The target was a muconolactone isomerase domain-containing protein.

Target sequence: MRMMLRLQVPAEAGSQAMRAGRIGPLMQDLMKRVQPEAAYFHEQNGMRGASIVFDLESPALMPAIAEPLYQELGATVEFLPVMNMEDMQQALAEVQPDS

Starting antibody Fv, numbered sequentially along each chain: VH: QVQLVQSGAEVKKPGASVKVSCKASGYTVNRYWTEWVRQAPRQGLEWMGEIFPRFDFTRLNQKFKDRVTMTRDTSTSTVYMELSSLRSEDTAVYYCARTAPRLPMAYWGQGTLVTVSS VL: DIVMTQTPLSLSVTPGQPASISCRSSQSLLSTDGYTYLYWYLHKPGQPPQLLIYEVSNRLSGVPDRFSGSGSGTDFTLKISRVEAEDVGVYYCMQDLQPPDTFGGGTKVEIK

All structures here were generated by computer, and the effects on binding were predicted from those structures, not measured.

## Variant 1: heavy-chain Arg59Ser

Heavy-chain Arg59Ser made the modelled interaction much weaker than that of the starting design, the first incumbent. In CDR-H2, the arginine had rested against target Gln28 and formed a salt bridge with target Asp29, although it also lay near the positive charge of target Lys32. The variant could not be placed reliably on the target. Serine is short and neutral, so it probably gave up both favorable contacts, at a cost greater than any relief from repulsion.

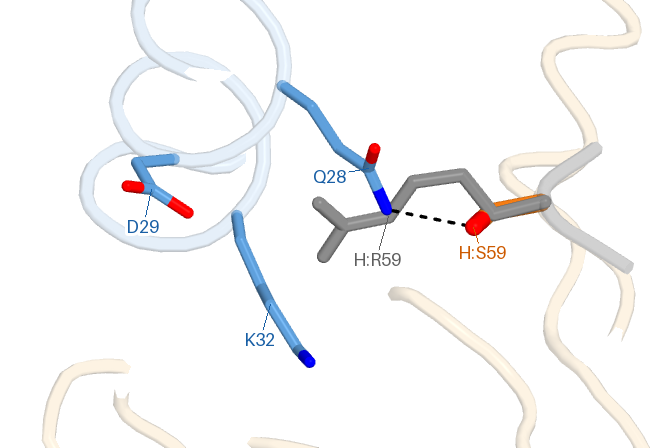
Heavy-chain Arg59Ser, with the old side chain in gray, the new one in orange, and target Gln28, Asp29 and Lys32 in blue. These views use one predicted model apiece and draw its polar contacts as dashes; a bond that most other predictions lack is treated as absent in the text.

## Variant 2: heavy-chain Arg59Asp

With heavy-chain Arg59Asp, the antibody was predicted to bind far worse than the incumbent. An acid here might in principle have paired with target Lys32, but no dependable binding geometry emerged. Aspartate lacks arginine's reach toward target Gln28 and could repel target Asp29. Both substitutions suggested that this position favored a long, positive side chain.

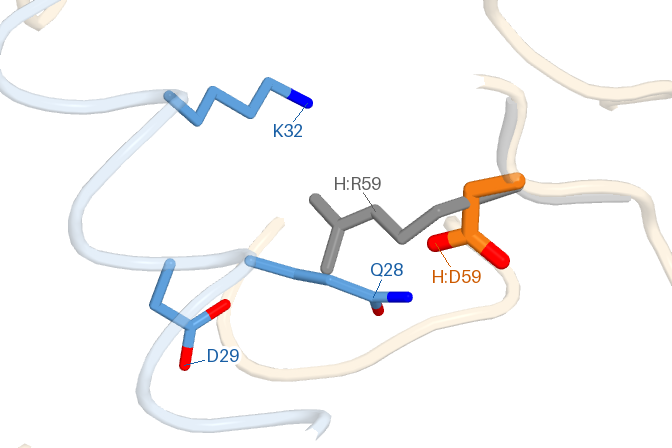
Heavy-chain Arg59Asp, superimposed on the earlier design's pose, with target Gln28, Asp29 and Lys32.

## Variant 3: heavy-chain Glu35Trp

The modelled interaction got weaker with heavy-chain Glu35Trp in CDR-H1. The glutamate had been part of an acidic cluster forming salt bridges with target Lys32, along with heavy-chain Glu50 and light-chain Asp96 and Asp101. Where the tryptophan would sit remained uncertain, but it removed a charge from that cluster and may also have crowded the lysine.

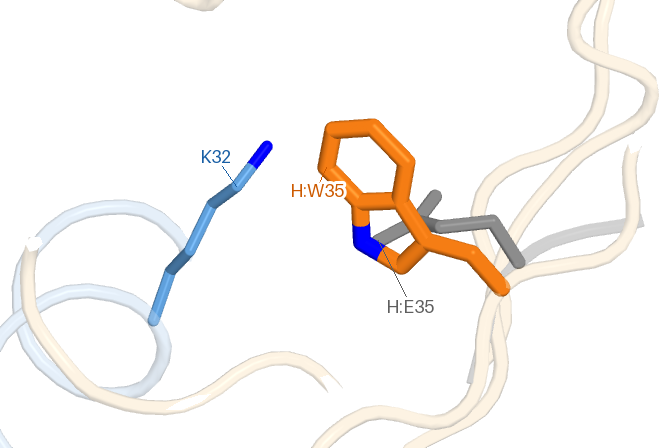
Heavy-chain Glu35Trp beside target Lys32.

## Variant 4: light-chain Thr32His

Light-chain Thr32His, in CDR-L1, was predicted to bind worse. The threonine had only grazed target Glu67, Pro68, Gln71 and Glu72, and the variant gave no trustworthy pose. Such light contacts did not explain the loss, though a histidine ring may have been too bulky beside this target helix.

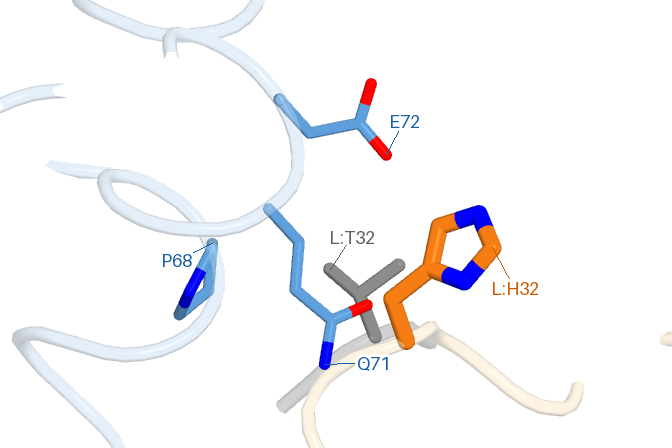
Light-chain Thr32His, overlaid on the earlier design's pose, with target Pro68, Gln71 and Glu72.

## Variant 5: light-chain Asp33Tyr + Leu97Val

Together, light-chain Asp33Tyr + Leu97Val weakened the modelled interaction. The CDR-L1 aspartate had formed a salt bridge with target Arg33 and lain against target Ala64 and Pro68, whereas the CDR-L3 leucine had scarcely reached target Asp29. Neither new side chain could be located with confidence. Loss of the salt bridge was a plausible cause, but the effects of the two mutations could not be separated.

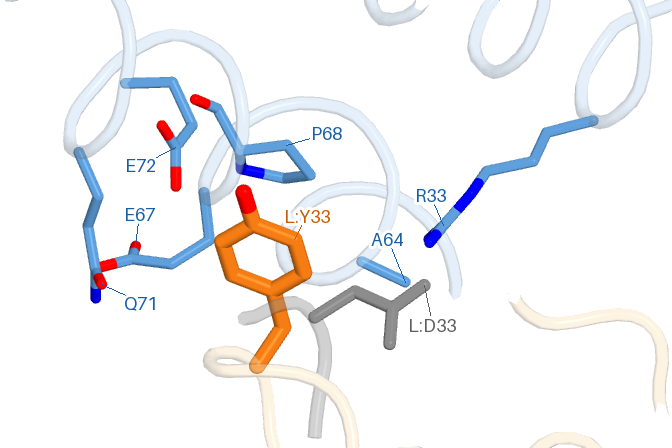
Light-chain Asp33Tyr with target Arg33, Ala64, Glu67, Pro68, Gln71 and Glu72.

## Variant 6: light-chain Tyr37Glu

Predicted binding was worse with light-chain Tyr37Glu. This CDR-L1 tyrosine had made a hydrogen bond to target Arg33. Glutamate would complement the arginine's charge, yet the model did not settle on a bound arrangement. The shorter side chain perhaps could not reach as far as the tyrosine hydroxyl, or its charge sat poorly in an already acidic binding site.

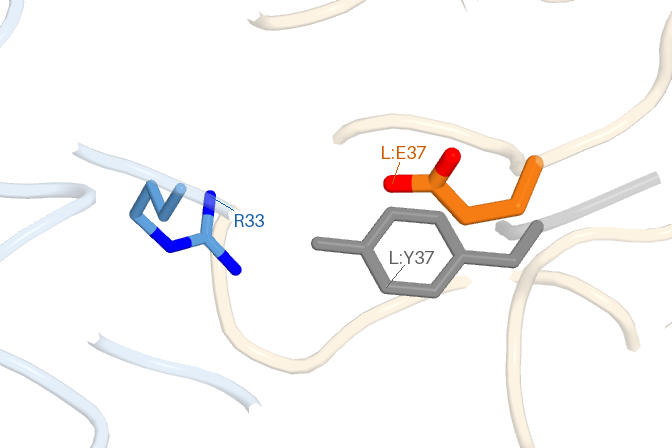
Light-chain Tyr37Glu beside target Arg33.

## Variant 7: light-chain Tyr35Asp + Leu97Arg

The variant carrying light-chain Tyr35Asp + Leu97Arg was predicted to bind worse, leaving the starting design as the incumbent. The CDR-L1 tyrosine had leaned on target Ala64, and the CDR-L3 leucine had brushed target Asp29. Both became charged residues, whose contacts could not be established. Charges are costly to shield from water unless they find partners, so either mutation could have been responsible.

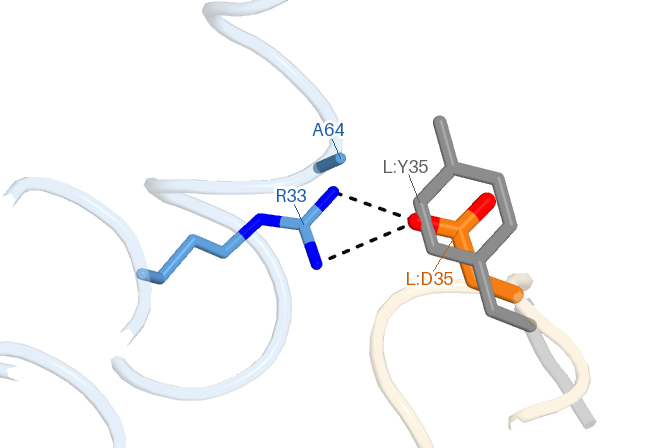
Light-chain Tyr35Asp with target Arg33 and Ala64.

## Variant 8: light-chain Ser31Tyr

Light-chain Ser31Tyr made the modelled interaction stronger, and this variant became the incumbent. The CDR-L1 serine had made no consistent contact with the target. Tyrosine formed a hydrogen bond to target Asp29 and packed against target Arg33 and Pro68, spanning two helices. Elsewhere, light-chain Tyr37 gained packing against target Arg33, while light-chain Asp101 lost its salt bridge to target Lys32. The ring apparently filled unused space and brought its hydroxyl within reach of a partner, outweighing that loss.

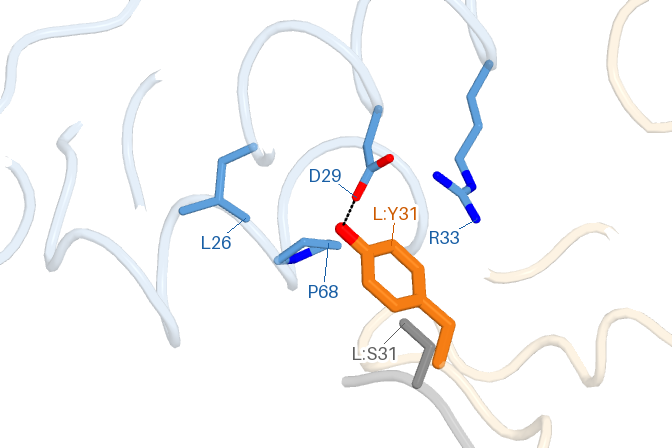
Light-chain Ser31Tyr with target Leu26, Asp29, Arg33 and Pro68.

## Variant 9: heavy-chain Trp33Arg

Added to the new incumbent, heavy-chain Trp33Arg made predicted binding far worse. The CDR-H1 tryptophan had lain against target Lys32 and Gln35. No reliable placement was found for the arginine variant. It probably suffered both from losing a broad aromatic surface and from bringing a positive charge close to the target lysine.

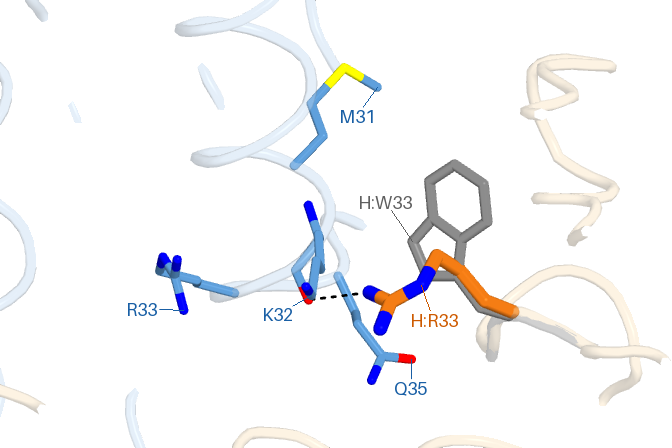
Heavy-chain Trp33Arg with target Met31, Lys32, Arg33 and Gln35.

## Variant 10: heavy-chain Arg31Thr + Arg102Lys

The modelled interaction got much weaker with heavy-chain Arg31Thr + Arg102Lys. The CDR-H1 arginine had made only glancing contact with target Gln35 and Asp55, as had the CDR-H3 arginine with target Leu61. The variant's pose was uncertain, and these marginal contacts neither explained so large an effect nor showed which mutation caused it.

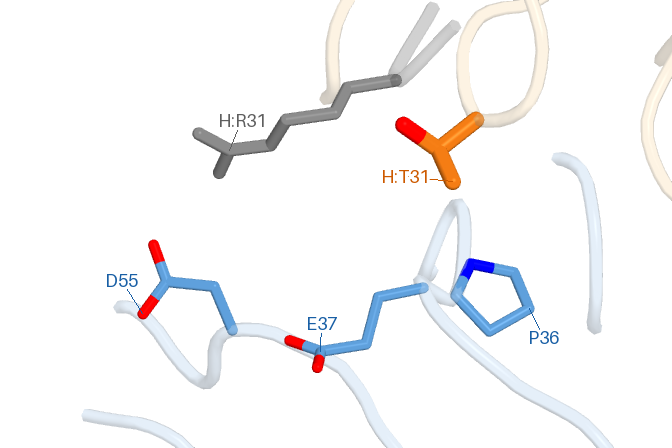
Heavy-chain Arg31Thr with target Pro36, Glu37 and Asp55.

## Variant 11: heavy-chain Trp33Tyr

With heavy-chain Trp33Tyr, the antibody was predicted to bind far better, and the mutation joined light-chain Ser31Tyr in the incumbent. Tyrosine kept the tryptophan's packing against target Lys32 and Gln35, extended it to target Met31, and added a backbone hydrogen bond with target Gln35. Light-chain Tyr31 gained a hydrogen bond to target Arg33, and light-chain Asp101 recovered its salt bridge with target Lys32, although heavy-chain Phe55 lost its packing against target Met31.

Taken with the arginine result, this suggested that the position favored an uncharged aromatic residue, and that the smaller ring let the target helix settle more closely into the site.

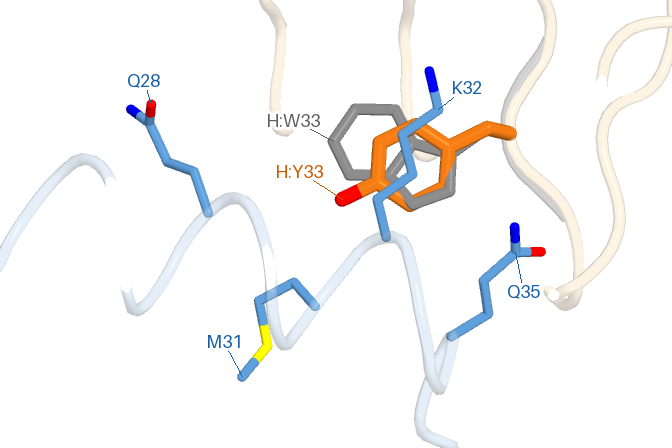
Heavy-chain Trp33Tyr with target Gln28, Met31, Lys32 and Gln35.

## Variant 12: heavy-chain Phe57Leu + light-chain Leu97Val

Heavy-chain Phe57Leu + light-chain Leu97Val strengthened the modelled interaction, and both mutations were carried forward. In CDR-H2, the phenylalanine had rested on target Gln28, whereas leucine met target Met31, a natural partner for an aliphatic side chain. Heavy-chain Phe55 regained its contact with that methionine, and light-chain Tyr31 added packing against target Asp29. The light-chain valine only skimmed target Arg33, like the leucine before it.

Better hydrophobic packing around target Met31 was a reasonable explanation, but neither mutation was tested alone. The valine had also appeared in variant 5, with a different partner and the opposite outcome.

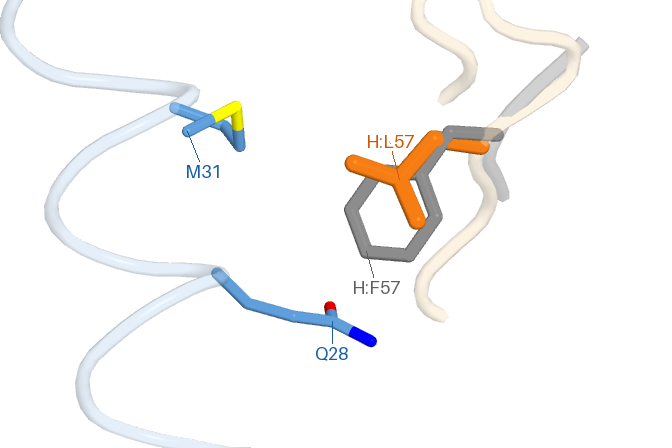
Heavy-chain Phe57Leu with target Gln28 and Met31.

## Variant 13: light-chain Tyr35Asn

Predicted binding was essentially unchanged by light-chain Tyr35Asn, so the incumbent kept its tyrosine. The ring had packed against target Ala64, which asparagine hardly reached, and light-chain Tyr31 also lost its packing against target Arg33. The alanine contact therefore seemed to contribute little. This hinted that variant 7 had suffered more from one or both new charges than from the missing ring, although the background differed.

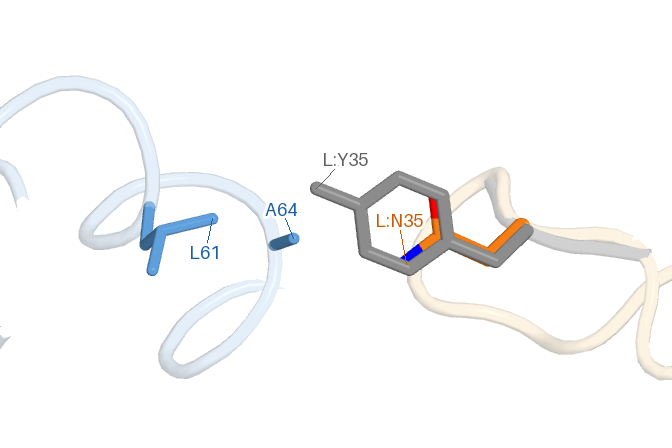
Light-chain Tyr35Asn with target Leu61 and Ala64.

## Variant 14: heavy-chain Phe52Met + light-chain Asp33Met

Combining heavy-chain Phe52Met + light-chain Asp33Met left the modelled interaction far weaker. The CDR-H2 phenylalanine had sat against target Gln35 and Pro36, which its replacement only brushed. In CDR-L1, the aspartate had contacted target Ala64 and Pro68, while methionine lay against target Pro63, Ala64 and Glu67.

Heavy-chain Arg102 gained packing against target Leu61, but heavy-chain Arg59 lost its salt bridge to target Asp29, and light-chain Tyr31 no longer packed against target Asp29 or Arg33. The pair may have shifted the antibody away from its main contacts, with each mutation's share unresolved.

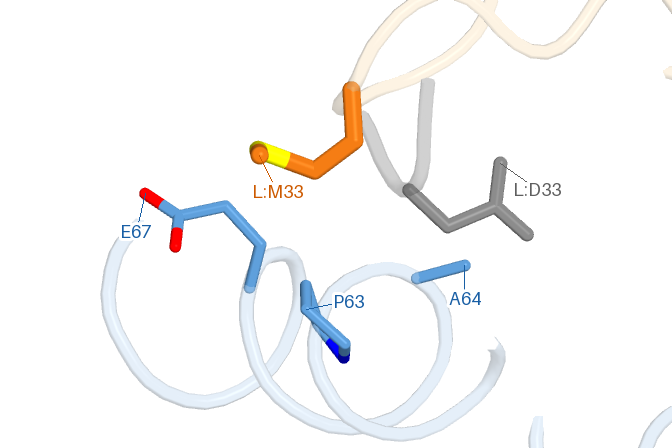
Light-chain Asp33Met, with the old binder superimposed on the new pose, beside target Pro63, Ala64 and Glu67.

## Variant 15: heavy-chain Tyr32Asp + Phe52Leu

Heavy-chain Tyr32Asp + Phe52Leu was predicted to bind much worse than the incumbent. The CDR-H1 tyrosine had lightly touched target Gln35, and aspartate found no lasting contact. Leucine gave up the phenylalanine's packing against target Gln35 and Pro36 and merely grazed target Met31. Heavy-chain Arg102 again picked up target Leu61. Loss of the ring at heavy-chain position 52 was common to this variant and the previous one, making it a likely but unproven cause.

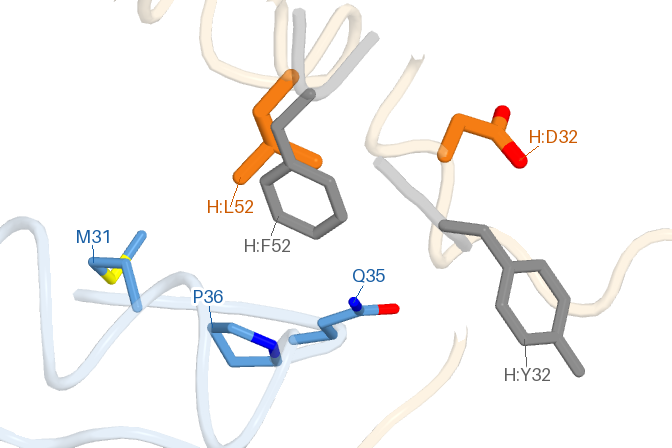
Heavy-chain Tyr32Asp + Phe52Leu with target Met31, Gln35 and Pro36.

## Variant 16: heavy-chain Arg54Asn

The modelled interaction stayed about as strong with heavy-chain Arg54Asn, which was not adopted. The CDR-H2 arginine had hydrogen-bonded to the backbone of target Pro36 and lain along target Glu37. Asparagine bonded to the backbone of both, while heavy-chain Arg31 came near the like charge of target Arg2. Hydrogen bonding to this loop appeared to be available without a long or positive side chain.

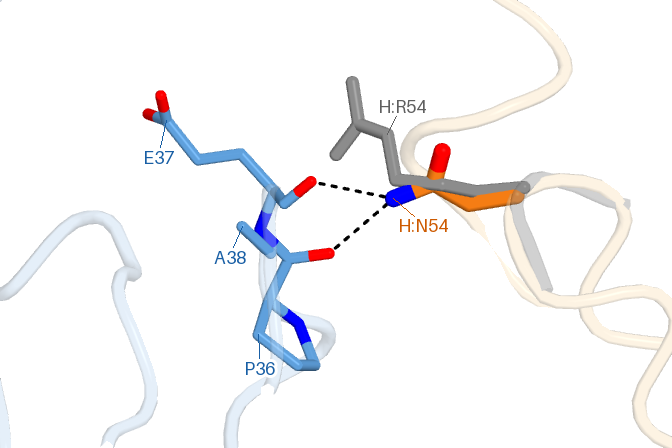
Heavy-chain Arg54Asn with target Pro36, Glu37 and Ala38.

## Variant 17: heavy-chain Phe52Tyr

Heavy-chain Phe52Tyr was predicted to bind about as well as the incumbent, which stayed in place. Tyrosine preserved the packing against target Gln35 and Pro36 and added hydrogen bonds to their backbone. Those bonds may only have repaid the cost of taking the hydroxyl out of water. The result fitted the idea that the aromatic ring was what mattered here.

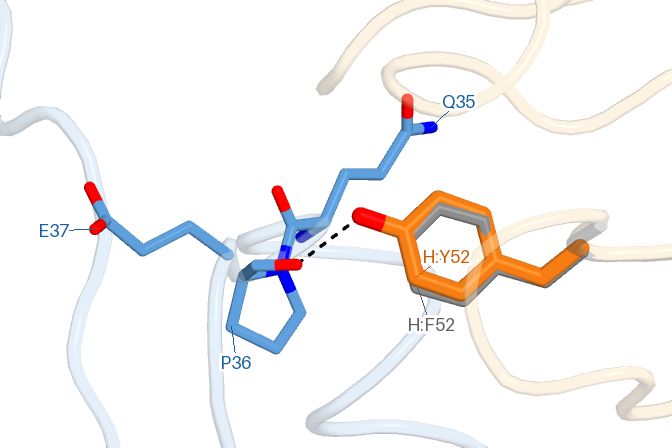
Heavy-chain Phe52Tyr with target Gln35, Pro36 and Glu37.

## The final incumbent

The best design was variant 12, carrying heavy-chain Trp33Tyr + Phe57Leu and light-chain Ser31Tyr + Leu97Val. It was predicted to bind far better than the starting design, and its interface was modelled with confidence.

Final sequence: VH: QVQLVQSGAEVKKPGASVKVSCKASGYTVNRYYTEWVRQAPRQGLEWMGEIFPRFDLTRLNQKFKDRVTMTRDTSTSTVYMELSSLRSEDTAVYYCARTAPRLPMAYWGQGTLVTVSS VL: DIVMTQTPLSLSVTPGQPASISCRSSQSLLYTDGYTYLYWYLHKPGQPPQLLIYEVSNRLSGVPDRFSGSGSGTDFTLKISRVEAEDVGVYYCMQDVQPPDTFGGGTKVEIK

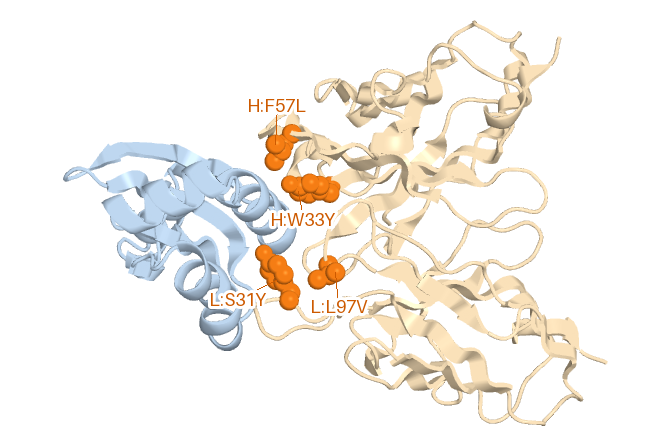
The whole final complex, with the target in pale blue, the antibody in pale orange, and side chains that differ from the start as orange spheres.

## What the predictions favored

The favored interface centered on the target helix from Gln28 to Val34 and the loop after it. Target Lys32 was held by acidic side chains at heavy-chain positions 35 and 50 and light-chain positions 96 and 101. Target Asp29 was best served by a long, positive residue at heavy-chain position 59. Tyrosines at light-chain positions 31 and 37 combined packing with hydrogen bonds around target Asp29 and Arg33.

Around target Met31, Gln35 and Pro36, the predictions favored uncharged packing residues on the heavy chain: tyrosine over tryptophan at position 33, and phenylalanine or tyrosine at 52. Heavy-chain Phe55 and Leu57 completed that patch, though their individual contributions were not isolated. Heavy-chain position 54 and light-chain position 35 were more tolerant, each accepting asparagine.

The predictions argued against a short or acidic residue at heavy-chain position 59, arginine at heavy-chain 33, tryptophan at heavy-chain 35, histidine at light-chain 32 and glutamate at light-chain 37. On the less certain evidence of paired mutations, they also discouraged removing the ring at heavy-chain position 52, replacing light-chain Asp33, charging light-chain positions 35 and 97 together, or changing heavy-chain Arg31 and Arg102 together.